# Hydrogen bonding and packing in a nanobody interface with an actinomycete protein

The site posed a problem of mixed chemistry: its hydrophobic side chains lay among charged and polar ones, so a binder had to cover nonpolar surface without stranding groups that needed hydrogen bonds. The target was an unannotated protein from Actinomycetes, possibly a single domain of it, and the binder was a nanobody.

Target sequence: MHQTSQDLPPQVGVVVAYSGADDETARSVAMHISFADPLYLAREDVPADEVEKERQIVTEITRQEGKPEAQIDKIVEGRLSAFYKQVALLEQDYARDDKQKVSKVLSDAGLKVSGFARFKVGA

Starting nanobody: QVQLQESGGGLVMTGGSLRLSCAVSGRSIGRLFVAWFRQAPGKEREFVSGMYFLAGETYSADSVKDRFTISRDKTKNTVYLQMNSLKPEDTAVYYCAAMGYPYFGAILSPSGLDYWGQGTQVTVSS

Co-folded model of the target and the binder:
């Protein structure tokens, strides 16, 4: 298990706990975390009651946009994917190359992230 | 905290275009949901358009979805509202507003938003 730390302006520190040998990619992922500020590692880590509340809100918005009832479930599923990209690291598009997901960047580099922390100094 | 500053309002003729900007500063900007609301004289604030700042998914009120487009520039921490084909009924003070996770209610109701700008006037004349 390795850890890496990055300090970025404003004074933001990131620690990533990972396995694998590609320390350079791990540091780049730490820089991504500093920018993207995820709360969770994986979508499965988001509390189920919070996901369901978000689903209810997104469903209501989709209906108010006048979308056909038959299409609502599919639209909501896609919009929940966007919600997960806001909050879960492994769902996010990679900040250095938004054509790739963070999960693919990690797997291609032979890295497995077990956790991370993001903190601001002097806030 | 989060600070929001609108700009780009003004007077424009019917059929014209404006682009509003909302400069965002503060903590955890990536996790924000950012939205535009508007308030016409004598009316309550109403949702116009909003988006997840990082993920880019957008939502727009049915009344503007074909004419207004929300977007953002992640490198400038700025959210935009491109308003085309403006009509006199679009005349209002436009507000930028935002909230962080959890997002319960923010998208539909001004009472759900934690942070507000001071507003920018848009006037559409015939």
């Amino acid at each position: 298990m390795h850890q890496t730390s990055q300090d970025l302006p404003p004074q933001v520190g990131v620690v990533v706990a990972y396995s694998g040998a590609d320390d350079e990619t791990a540091r780049s992922v730490a820089m991504h975390i500093s920018f993207a500020d995820p709360l969770y590692l994986a979508r499965e880590d988001v509390p189920a009651d919070e996901v369901e509340k978000e689903r209810q809100i997104v469903t209501e918005i989709t209906r108010q946009e006048g979308k056909p009832e038959a299409q609502i479930d599919k639209i909501v599923e896609g919009r929940l994917s966007a919600f997960y990209k806001q909050v879960a690291l492994l769902e996010q598009d990679y900040a250095r190359d938004d054509k790739q997901k963070v999960s693919k960047v990690l797997s291609d580099a032979g890295l497995k992230v077990s956790g991370f922390a993001r903190f601001k100094v002097g806030a | 905290q989060v600070q929001l500053q609108e700009s780009g309002g003004g007077l424009v003729m019917t059929g014209g275009s404006l682009r509003l900007s909302c400069a965002v500063s503060g903590r955890s900007i990536g996790r924000l949901f950012v939205a535009w609301f508007r308030q016409a004289p004598g009316k309550e604030r109403e949702f116009v358009s909003g988006m997840y700042f990082l993920a880019g998914e957008t939502y727009s009120a049915d009344s503007v979805k074909d004419r207004f487009t929300i977007s953002r520039d992640k490198t400038k921490n700025t959210v935009y509202l491109q308003m085309n084909s403006l009509k006199p009924e679009d005349t209002a003070v436009y507000y930028c507003a935002a909230m962080g996770y959890p997002y319960f209610g923010a998208i539909l109701s001004p009472s759900g938003l934690d942070y507000w700008g001071q507003g920018t006037q848009v006037t559409v004349s015939s």

Residues were numbered sequentially along each chain, without an antibody numbering scheme. All structures and outcomes came from a computational model that scored predicted interfaces; nothing was measured. The starting design, which contacted the target through all three CDR loops, was the first running best.

## 1. Positions 54, 57 and 101

The first mutant changed the binder's leucine 54 to tyrosine, glutamate 57 to tryptophan and tyrosine 101 to leucine. On the target, Leu54 had touched Ala36, Gln86 and Gln92, Glu57 had formed a salt bridge with Arg79, and Tyr101 had hydrogen-bonded to Glu50 beside Leu39, Tyr40, Phe83 and Val87.

It was far inferior by the score, with no reliable binding mode. Removing two polar partners while enlarging CDR2 may have been too disruptive.

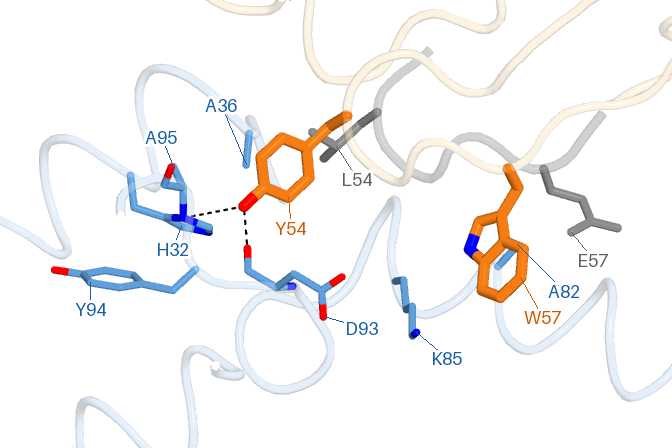
Leucine 54 to tyrosine and glutamate 57 to tryptophan near the target's Ala36, Ala82 and Lys85, with old side chains gray, new ones orange and target residues blue. Dashes in these pictures mark polar contacts in a single prediction; the discussion ignores those that don't recur across predictions.

## 2. Positions 55, 101 and 103

The edits were alanine 55 to serine, tyrosine 101 to arginine and tyrosine 103 to phenylalanine. Ala55 had rested on the target's Ala82, Lys85 and Gln86. Tyr103 had lain against the target's Glu54 and Phe83 and hydrogen-bonded to Gln86, while Tyr101 had covered the patch around Leu39.

The score placed this mutant far below the running best, and its position was uncertain. Arginine plausibly suited that largely hydrophobic patch poorly.

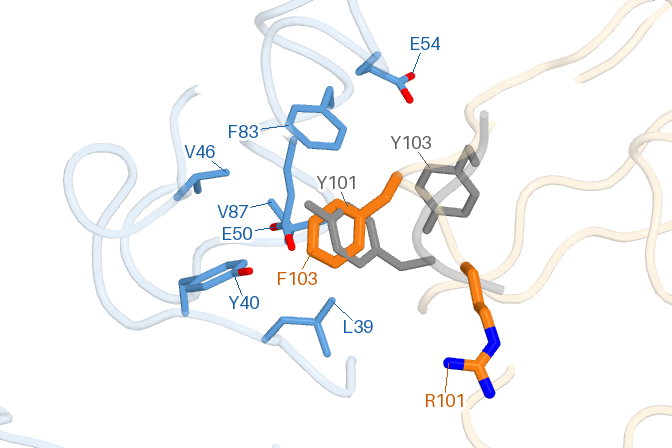
Tyrosine 101 to arginine and tyrosine 103 to phenylalanine, with the target's Leu39, Glu50, Glu54 and Phe83.

## 3. Positions 101 and 105

Tyrosine 101 to arginine was next paired with glycine 105 to leucine, both in CDR3. Tyr101 had contacted five target residues around Phe83, whereas Gly105 had only grazed the target's Ile57.

The result was far inferior, with no dependable complex. Suspicion again fell on the arginine, although replacing glycine could also have restricted the loop.

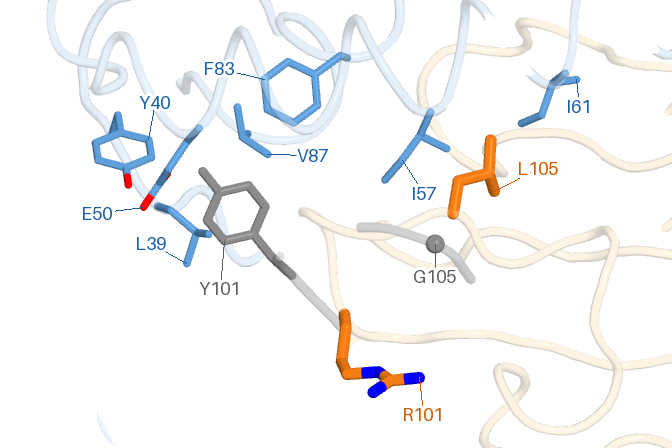
Tyrosine 101 to arginine and glycine 105 to leucine, with the target's Glu50, Ile57 and Phe83.

## 4. Positions 53 and 54

In CDR2, the edits were phenylalanine 53 to proline and leucine 54 to phenylalanine. Phe53 had brushed the target's Gln86, to which the backbone of Leu54 had hydrogen-bonded.

By the score, the pair was far inferior, and the model could not place it reliably. Proline constrains the backbone and may have distorted this contact.

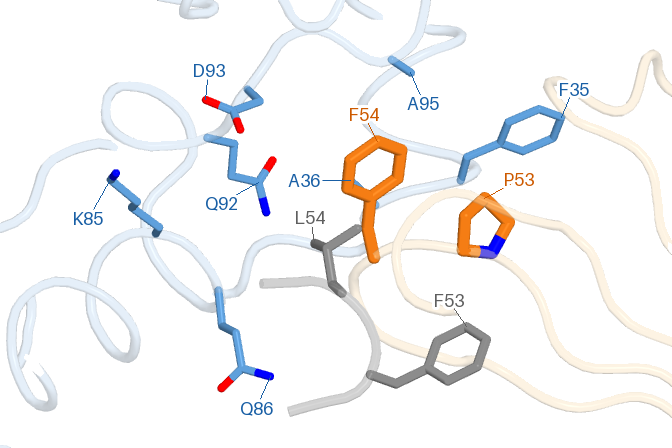
Phenylalanine 53 to proline and leucine 54 to phenylalanine, with the target's Phe35, Gln86 and Gln92.

## 5. Positions 32 and 54

This mutant combined leucine 32 to glutamine with leucine 54 to threonine. Both leucines had made backbone hydrogen bonds to the target's Gln86.

It proved far inferior and had no trustworthy orientation. Both new residues retained the same backbone groups, so the leucine side chains may have helped to position the loops.

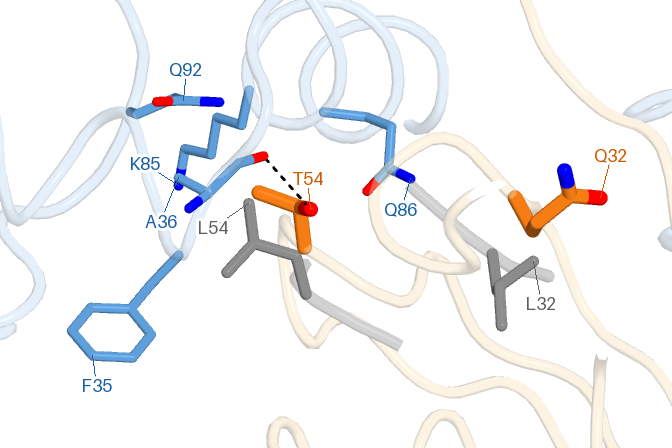
Leucine 32 to glutamine and leucine 54 to threonine, with the target's Ala36, Gln86 and Gln92.

## 6. Positions 27 and 52

The edits were arginine 27 to glycine and tyrosine 52 to phenylalanine. Arg27 had sat near the target's like-charged Lys120. Tyr52 had hydrogen-bonded to the target's Glu54 and touched Ala82, Phe83 and Gln86.

A far inferior score followed, without a settled binding mode. Phenylalanine kept the ring's bulk without its hydroxyl, possibly leaving the target's carboxylate covered but unpartnered.

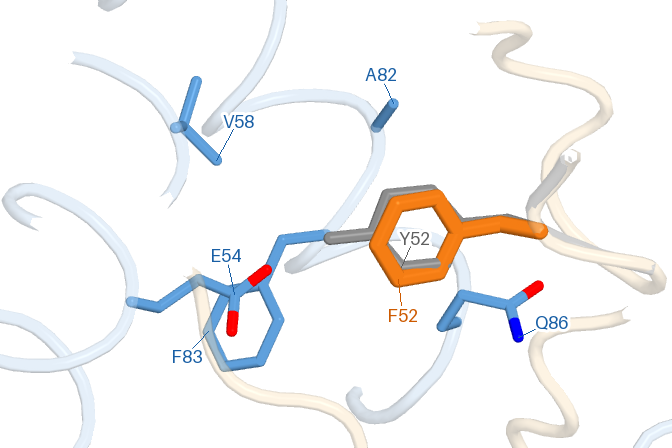
Tyrosine 52 to phenylalanine, overlaid on the earlier pose, with the target's Glu54, Phe83 and Gln86.

## 7. Positions 59, 101 and 103

Three edits were made: tyrosine 59 to isoleucine, tyrosine 101 to phenylalanine and tyrosine 103 to isoleucine. Tyr59 had leaned on the target's Ile61 and Arg79, while the other two had hydrogen-bonded to its Glu50 and Gln86, respectively.

The mutant was far inferior by the score, its placement unresolved. Losing three hydroxyls and two rings probably cost both polar contact and shape complementarity.

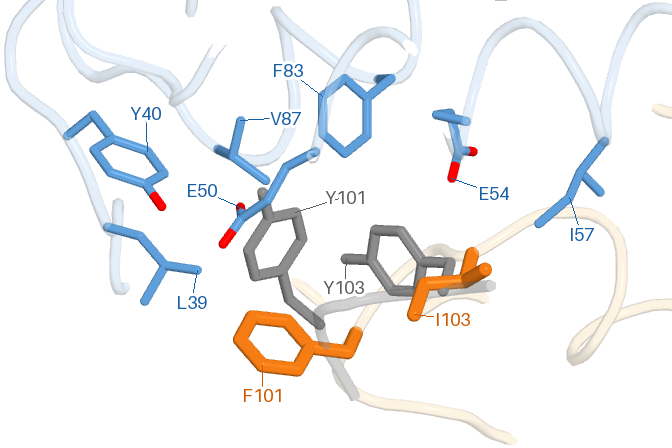
Tyrosine 101 to phenylalanine and tyrosine 103 to isoleucine, with the target's Glu50, Glu54 and Phe83.

## 8. Positions 32 and 52

Leucine 32 to proline accompanied tyrosine 52 to histidine. Both original residues had contacted the target's Gln86, Leu32 through its backbone.

This combination scored as far inferior and yielded no credible complex. Proline lacks an amide hydrogen and may have disturbed the backbone contact; histidine's share could not be separated.

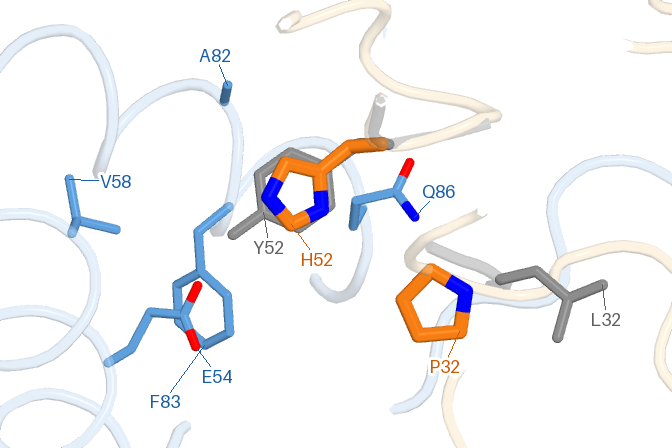
Leucine 32 to proline and tyrosine 52 to histidine, overlaid on the earlier pose, with the target's Glu54, Phe83 and Gln86.

## 9. Positions 53, 59 and 108

The edits were phenylalanine 53 to leucine, tyrosine 59 to histidine and leucine 108 to valine. Phe53 had made marginal contact with the target's Gln86, and Tyr59 and Leu108 had both lain against its Ile61.

The mutant fell far below the running best, with no secure placement. Smaller side chains may have left the target's Ile61 poorly covered.

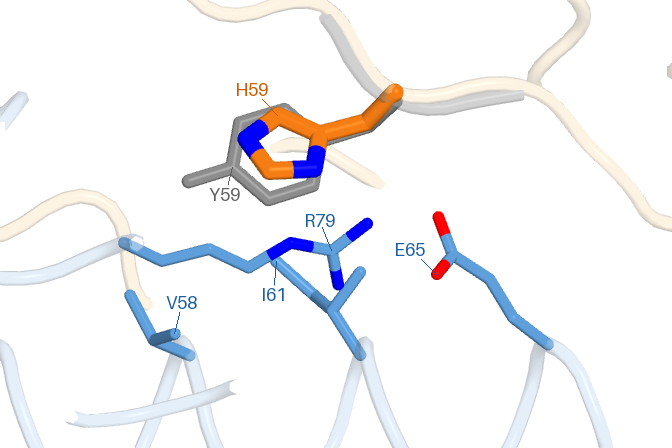
Tyrosine 59 to histidine, overlaid on the earlier pose, with the target's Ile61, Glu65 and Arg79.

## 10. Positions 58, 59 and 101

This mutant carried threonine 58 to tyrosine, tyrosine 59 to leucine and tyrosine 101 to isoleucine. Thr58 had skimmed the target's Arg79, and the tyrosines had covered its Ile61 and Phe83, respectively.

It too was far inferior and could not be positioned with confidence. Branched aliphatic chains perhaps could not reproduce the tyrosines' reach and polar tips.

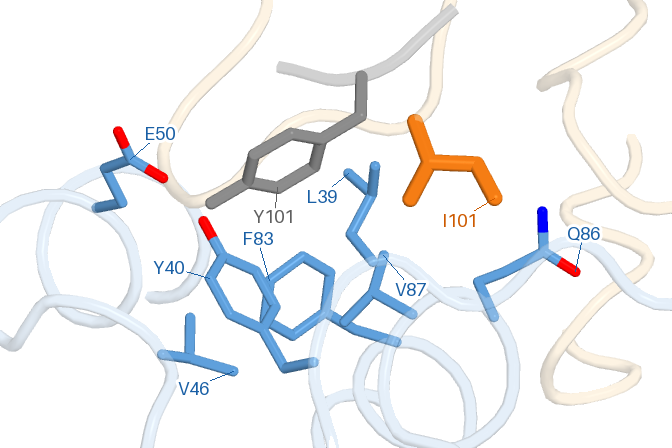
Tyrosine 101 to isoleucine, overlaid on the earlier pose, with the target's Leu39, Glu50 and Phe83.

## 11. Positions 27 and 108

The edits were arginine 27 to glutamine, near the target's Lys120, and leucine 108 to arginine, where the leucine had touched the target's Ile61.

By the score the mutant was far inferior, although it had a defined interface. Gln27 grazed the target's Pro10 and Lys120, and Arg108 kept contact with Ile61 while forming a salt bridge with its Glu65. The binder's Ser28 and Gly30 gained hydrogen bonds to the target's Arg118 and Phe35. However, the binder's Leu54 lost its contact with Ala36 and its bond to Gln86, and Ala55 left the target's Ala82. Loosening CDR2 may have outweighed the improved charge pairing.

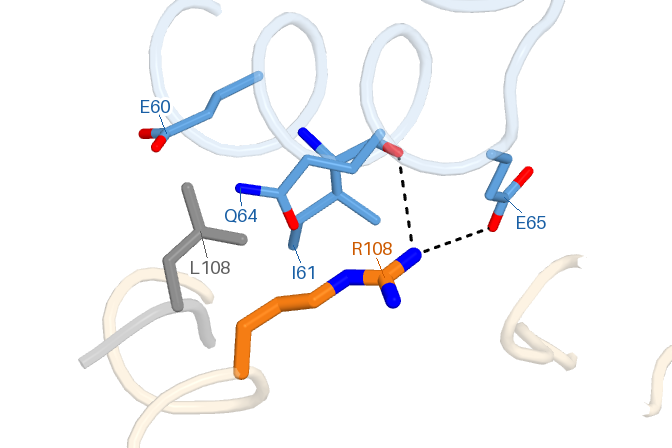
Leucine 108 to arginine, with the target's Ile61, Gln64 and Glu65.

## 12. Positions 27, 32 and 108

Arginine 27 to asparagine was combined with leucine 32 to phenylalanine and leucine 108 to proline. The original residues had lain by the target's Lys120, Gln86 and Ile61, respectively.

The outcome was far inferior, and no reliable orientation emerged. With CDR1 and CDR3 altered together, the cause remained unclear.

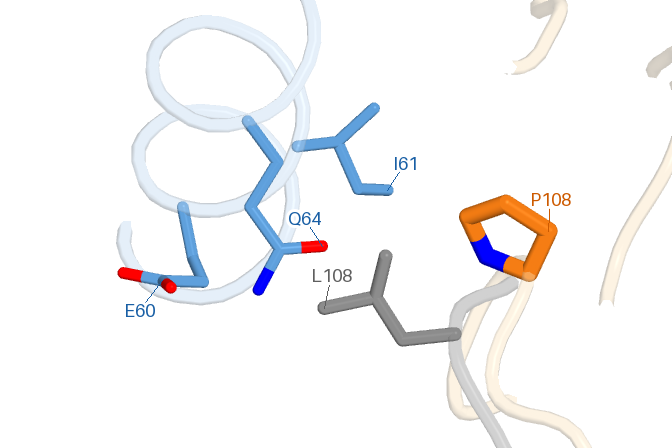
Leucine 108 to proline, overlaid on the earlier pose, with the target's Glu60, Ile61 and Gln64.

## 13. Positions 52 and 104

The edits were tyrosine 52 to leucine and phenylalanine 104 to histidine. Tyr52 had hydrogen-bonded to the target's Glu54 and touched Ala82, Phe83 and Gln86; Phe104 had rested on its Glu50 and Lys53.

This mutant was superior by the score and became the running best, carrying both edits forward. Leu52 touched only the target's Gln86, and His104 made no persistent contact. In CDR1, Ser28 gained a hydrogen bond to the target's Arg118, Ile29 met its Phe35, and Gly30 bonded to that residue's backbone. In CDR3, Tyr101 lost the target's Leu39 and Glu50, while Tyr103 moved from Phe83 to the target's Ile57, Val58 and Ile61.

Removing bulk may have let the loops reseat, which the ring-bearing replacements at position 52 perhaps had not allowed. Neither edit could be credited alone.

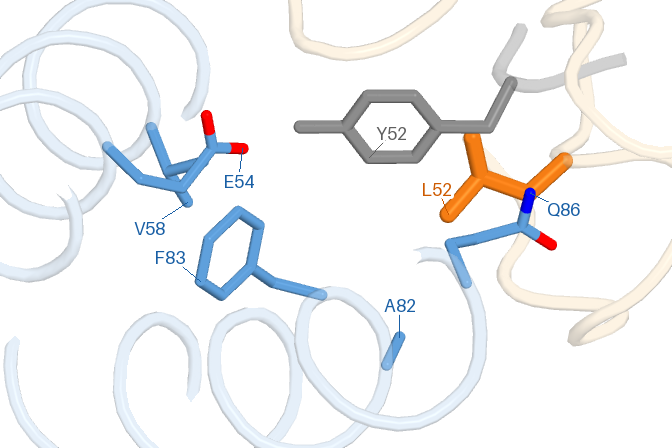
Tyrosine 52 to leucine, with the target's Glu54, Ala82, Phe83 and Gln86.

## 14. Positions 55, 103 and 107

The next edits were alanine 55 to serine, tyrosine 103 to phenylalanine and isoleucine 107 to valine. Ala55 had touched the target's Ala82 and Gln86, Tyr103 its Ile57, Val58 and Ile61, and Ile107 its Ile61.

The score ranked the mutant superior, and all three edits entered the running best. Ser55 gave up the target's Ala82 but added a hydrogen bond to Gln86 beside the existing backbone bond. Phe103 and Val107 preserved their predecessors' contacts. A hydroxyl plausibly suited the glutamine amide, while a plain ring suited the aliphatic patch. Two of these edits had appeared in mutant 2, where Arg101 or the different surroundings may have masked any benefit.

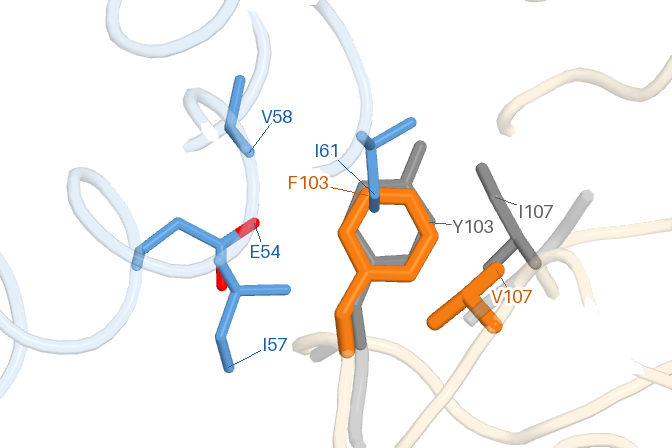
Tyrosine 103 to phenylalanine and isoleucine 107 to valine, with the target's Ile57, Val58 and Ile61.

## 15. Positions 58 and 59

Threonine 58 to glycine was paired with tyrosine 59 to phenylalanine. The backbone of Thr58 had hydrogen-bonded to the target's Arg79, and Tyr59 had lain against its Ile61, Glu65 and Arg79.

The pair was far inferior to the running best, leaving the complex ill defined. Glycine may have loosened the backbone, and phenylalanine offered no hydroxyl to the charged surroundings.

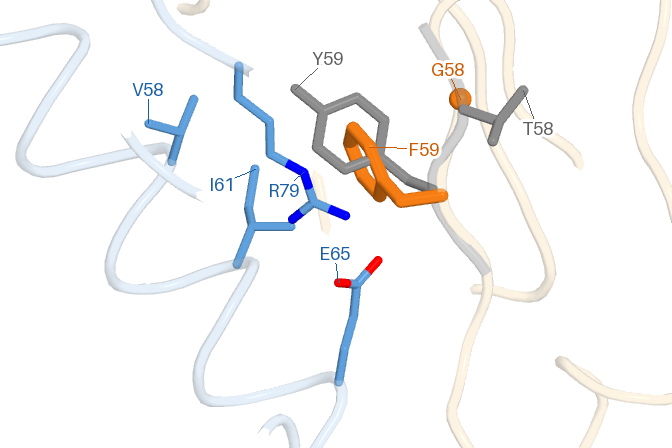
Threonine 58 to glycine and tyrosine 59 to phenylalanine, with the target's Ile61, Glu65 and Arg79.

## 16. Positions 28, 30 and 54

The edits were serine 28 to valine, glycine 30 to serine and leucine 54 to tyrosine. On the target, Ser28 had hydrogen-bonded to Asp37 and Arg118, Gly30 had bonded to Phe35 and Gln86, and Leu54 had contacted Gln86 and Gln92.

The mutant was inferior by the score. Val28 lost both hydrogen bonds, whereas Ser30 still bonded to the target's Phe35 and Gln86. Tyr54 spread onto the target's Phe35 and Ala36 and bonded to the backbone of Asp93, but lost its backbone bond to Gln86. The binder's Leu52 and Ser55 also lost contacts with that glutamine, and Phe53 left the target's Phe35. The added packing apparently did not repay these losses.

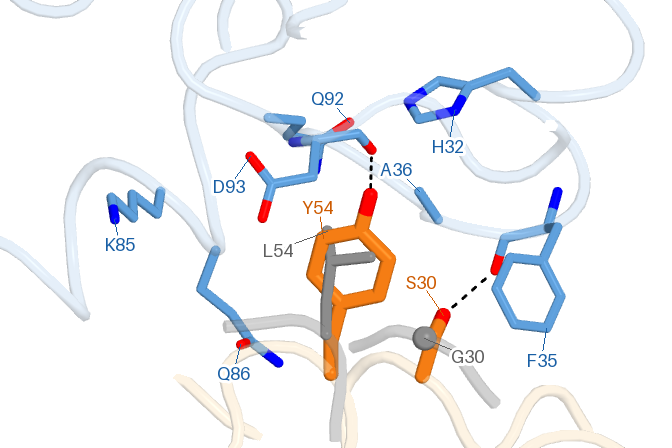
Glycine 30 to serine and leucine 54 to tyrosine, with the target's Phe35, Gln86, Gln92 and Asp93.

## What the predictions favored

The best design was mutant 14, which was far superior to the start by the score and had a confidently predicted interface. It carried Leu52, Ser55, Phe103, His104 and Val107.

Final nanobody: QVQLQESGGGLVMTGGSLRLSCAVSGRSIGRLFVAWFRQAPGKEREFVSGMLFLSGETYSADSVKDRFTISRDKTKNTVYLQMNSLKPEDTAVYYCAAMGYPFHGAVLSPSGLDYWGQGTQVTVSS

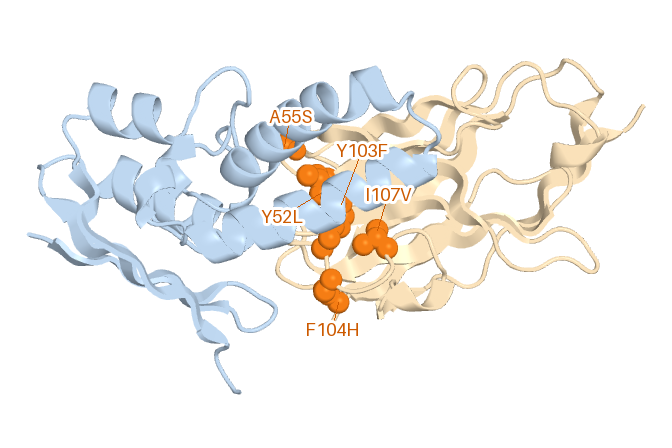
The final complex, with the target pale blue, the binder pale orange and side chains that differ from the start as orange spheres.

Because edits always came in groups, individual preferences remained inferences. The predictions favored surrounding the target's Gln86 with backbone hydrogen bonds from binder positions 30, 54 and 55, with leucines at 52 and 54 and a small hydroxyl at 55. In CDR1, they favored Ser28 bridging the target's Asp37 and Arg118, Ile29 against its Phe35, and Arg31 paired with its Asp37. Acidic Glu57 complemented the target's Arg79, and framework Lys74 its Asp98.

The target's Ile57, Val58 and Ile61 suited nonpolar side chains, supplied by the binder's Phe103, Val107 and Leu108. Mixed surfaces suited tyrosine: Tyr59 spanned the target's Ile61, Glu65 and Arg79, while Tyr101 covered its Phe83 and Val87 and hydrogen-bonded to its Glu54.

Every mutant that replaced the binder's Arg27, Leu32, Leu54, Tyr59, Tyr101 or Leu108 was inferior, as was every one that introduced proline. The predictions argued against such changes, and against gaining a salt bridge or extra packing at the expense of the hydrogen bonds to the target's Gln86.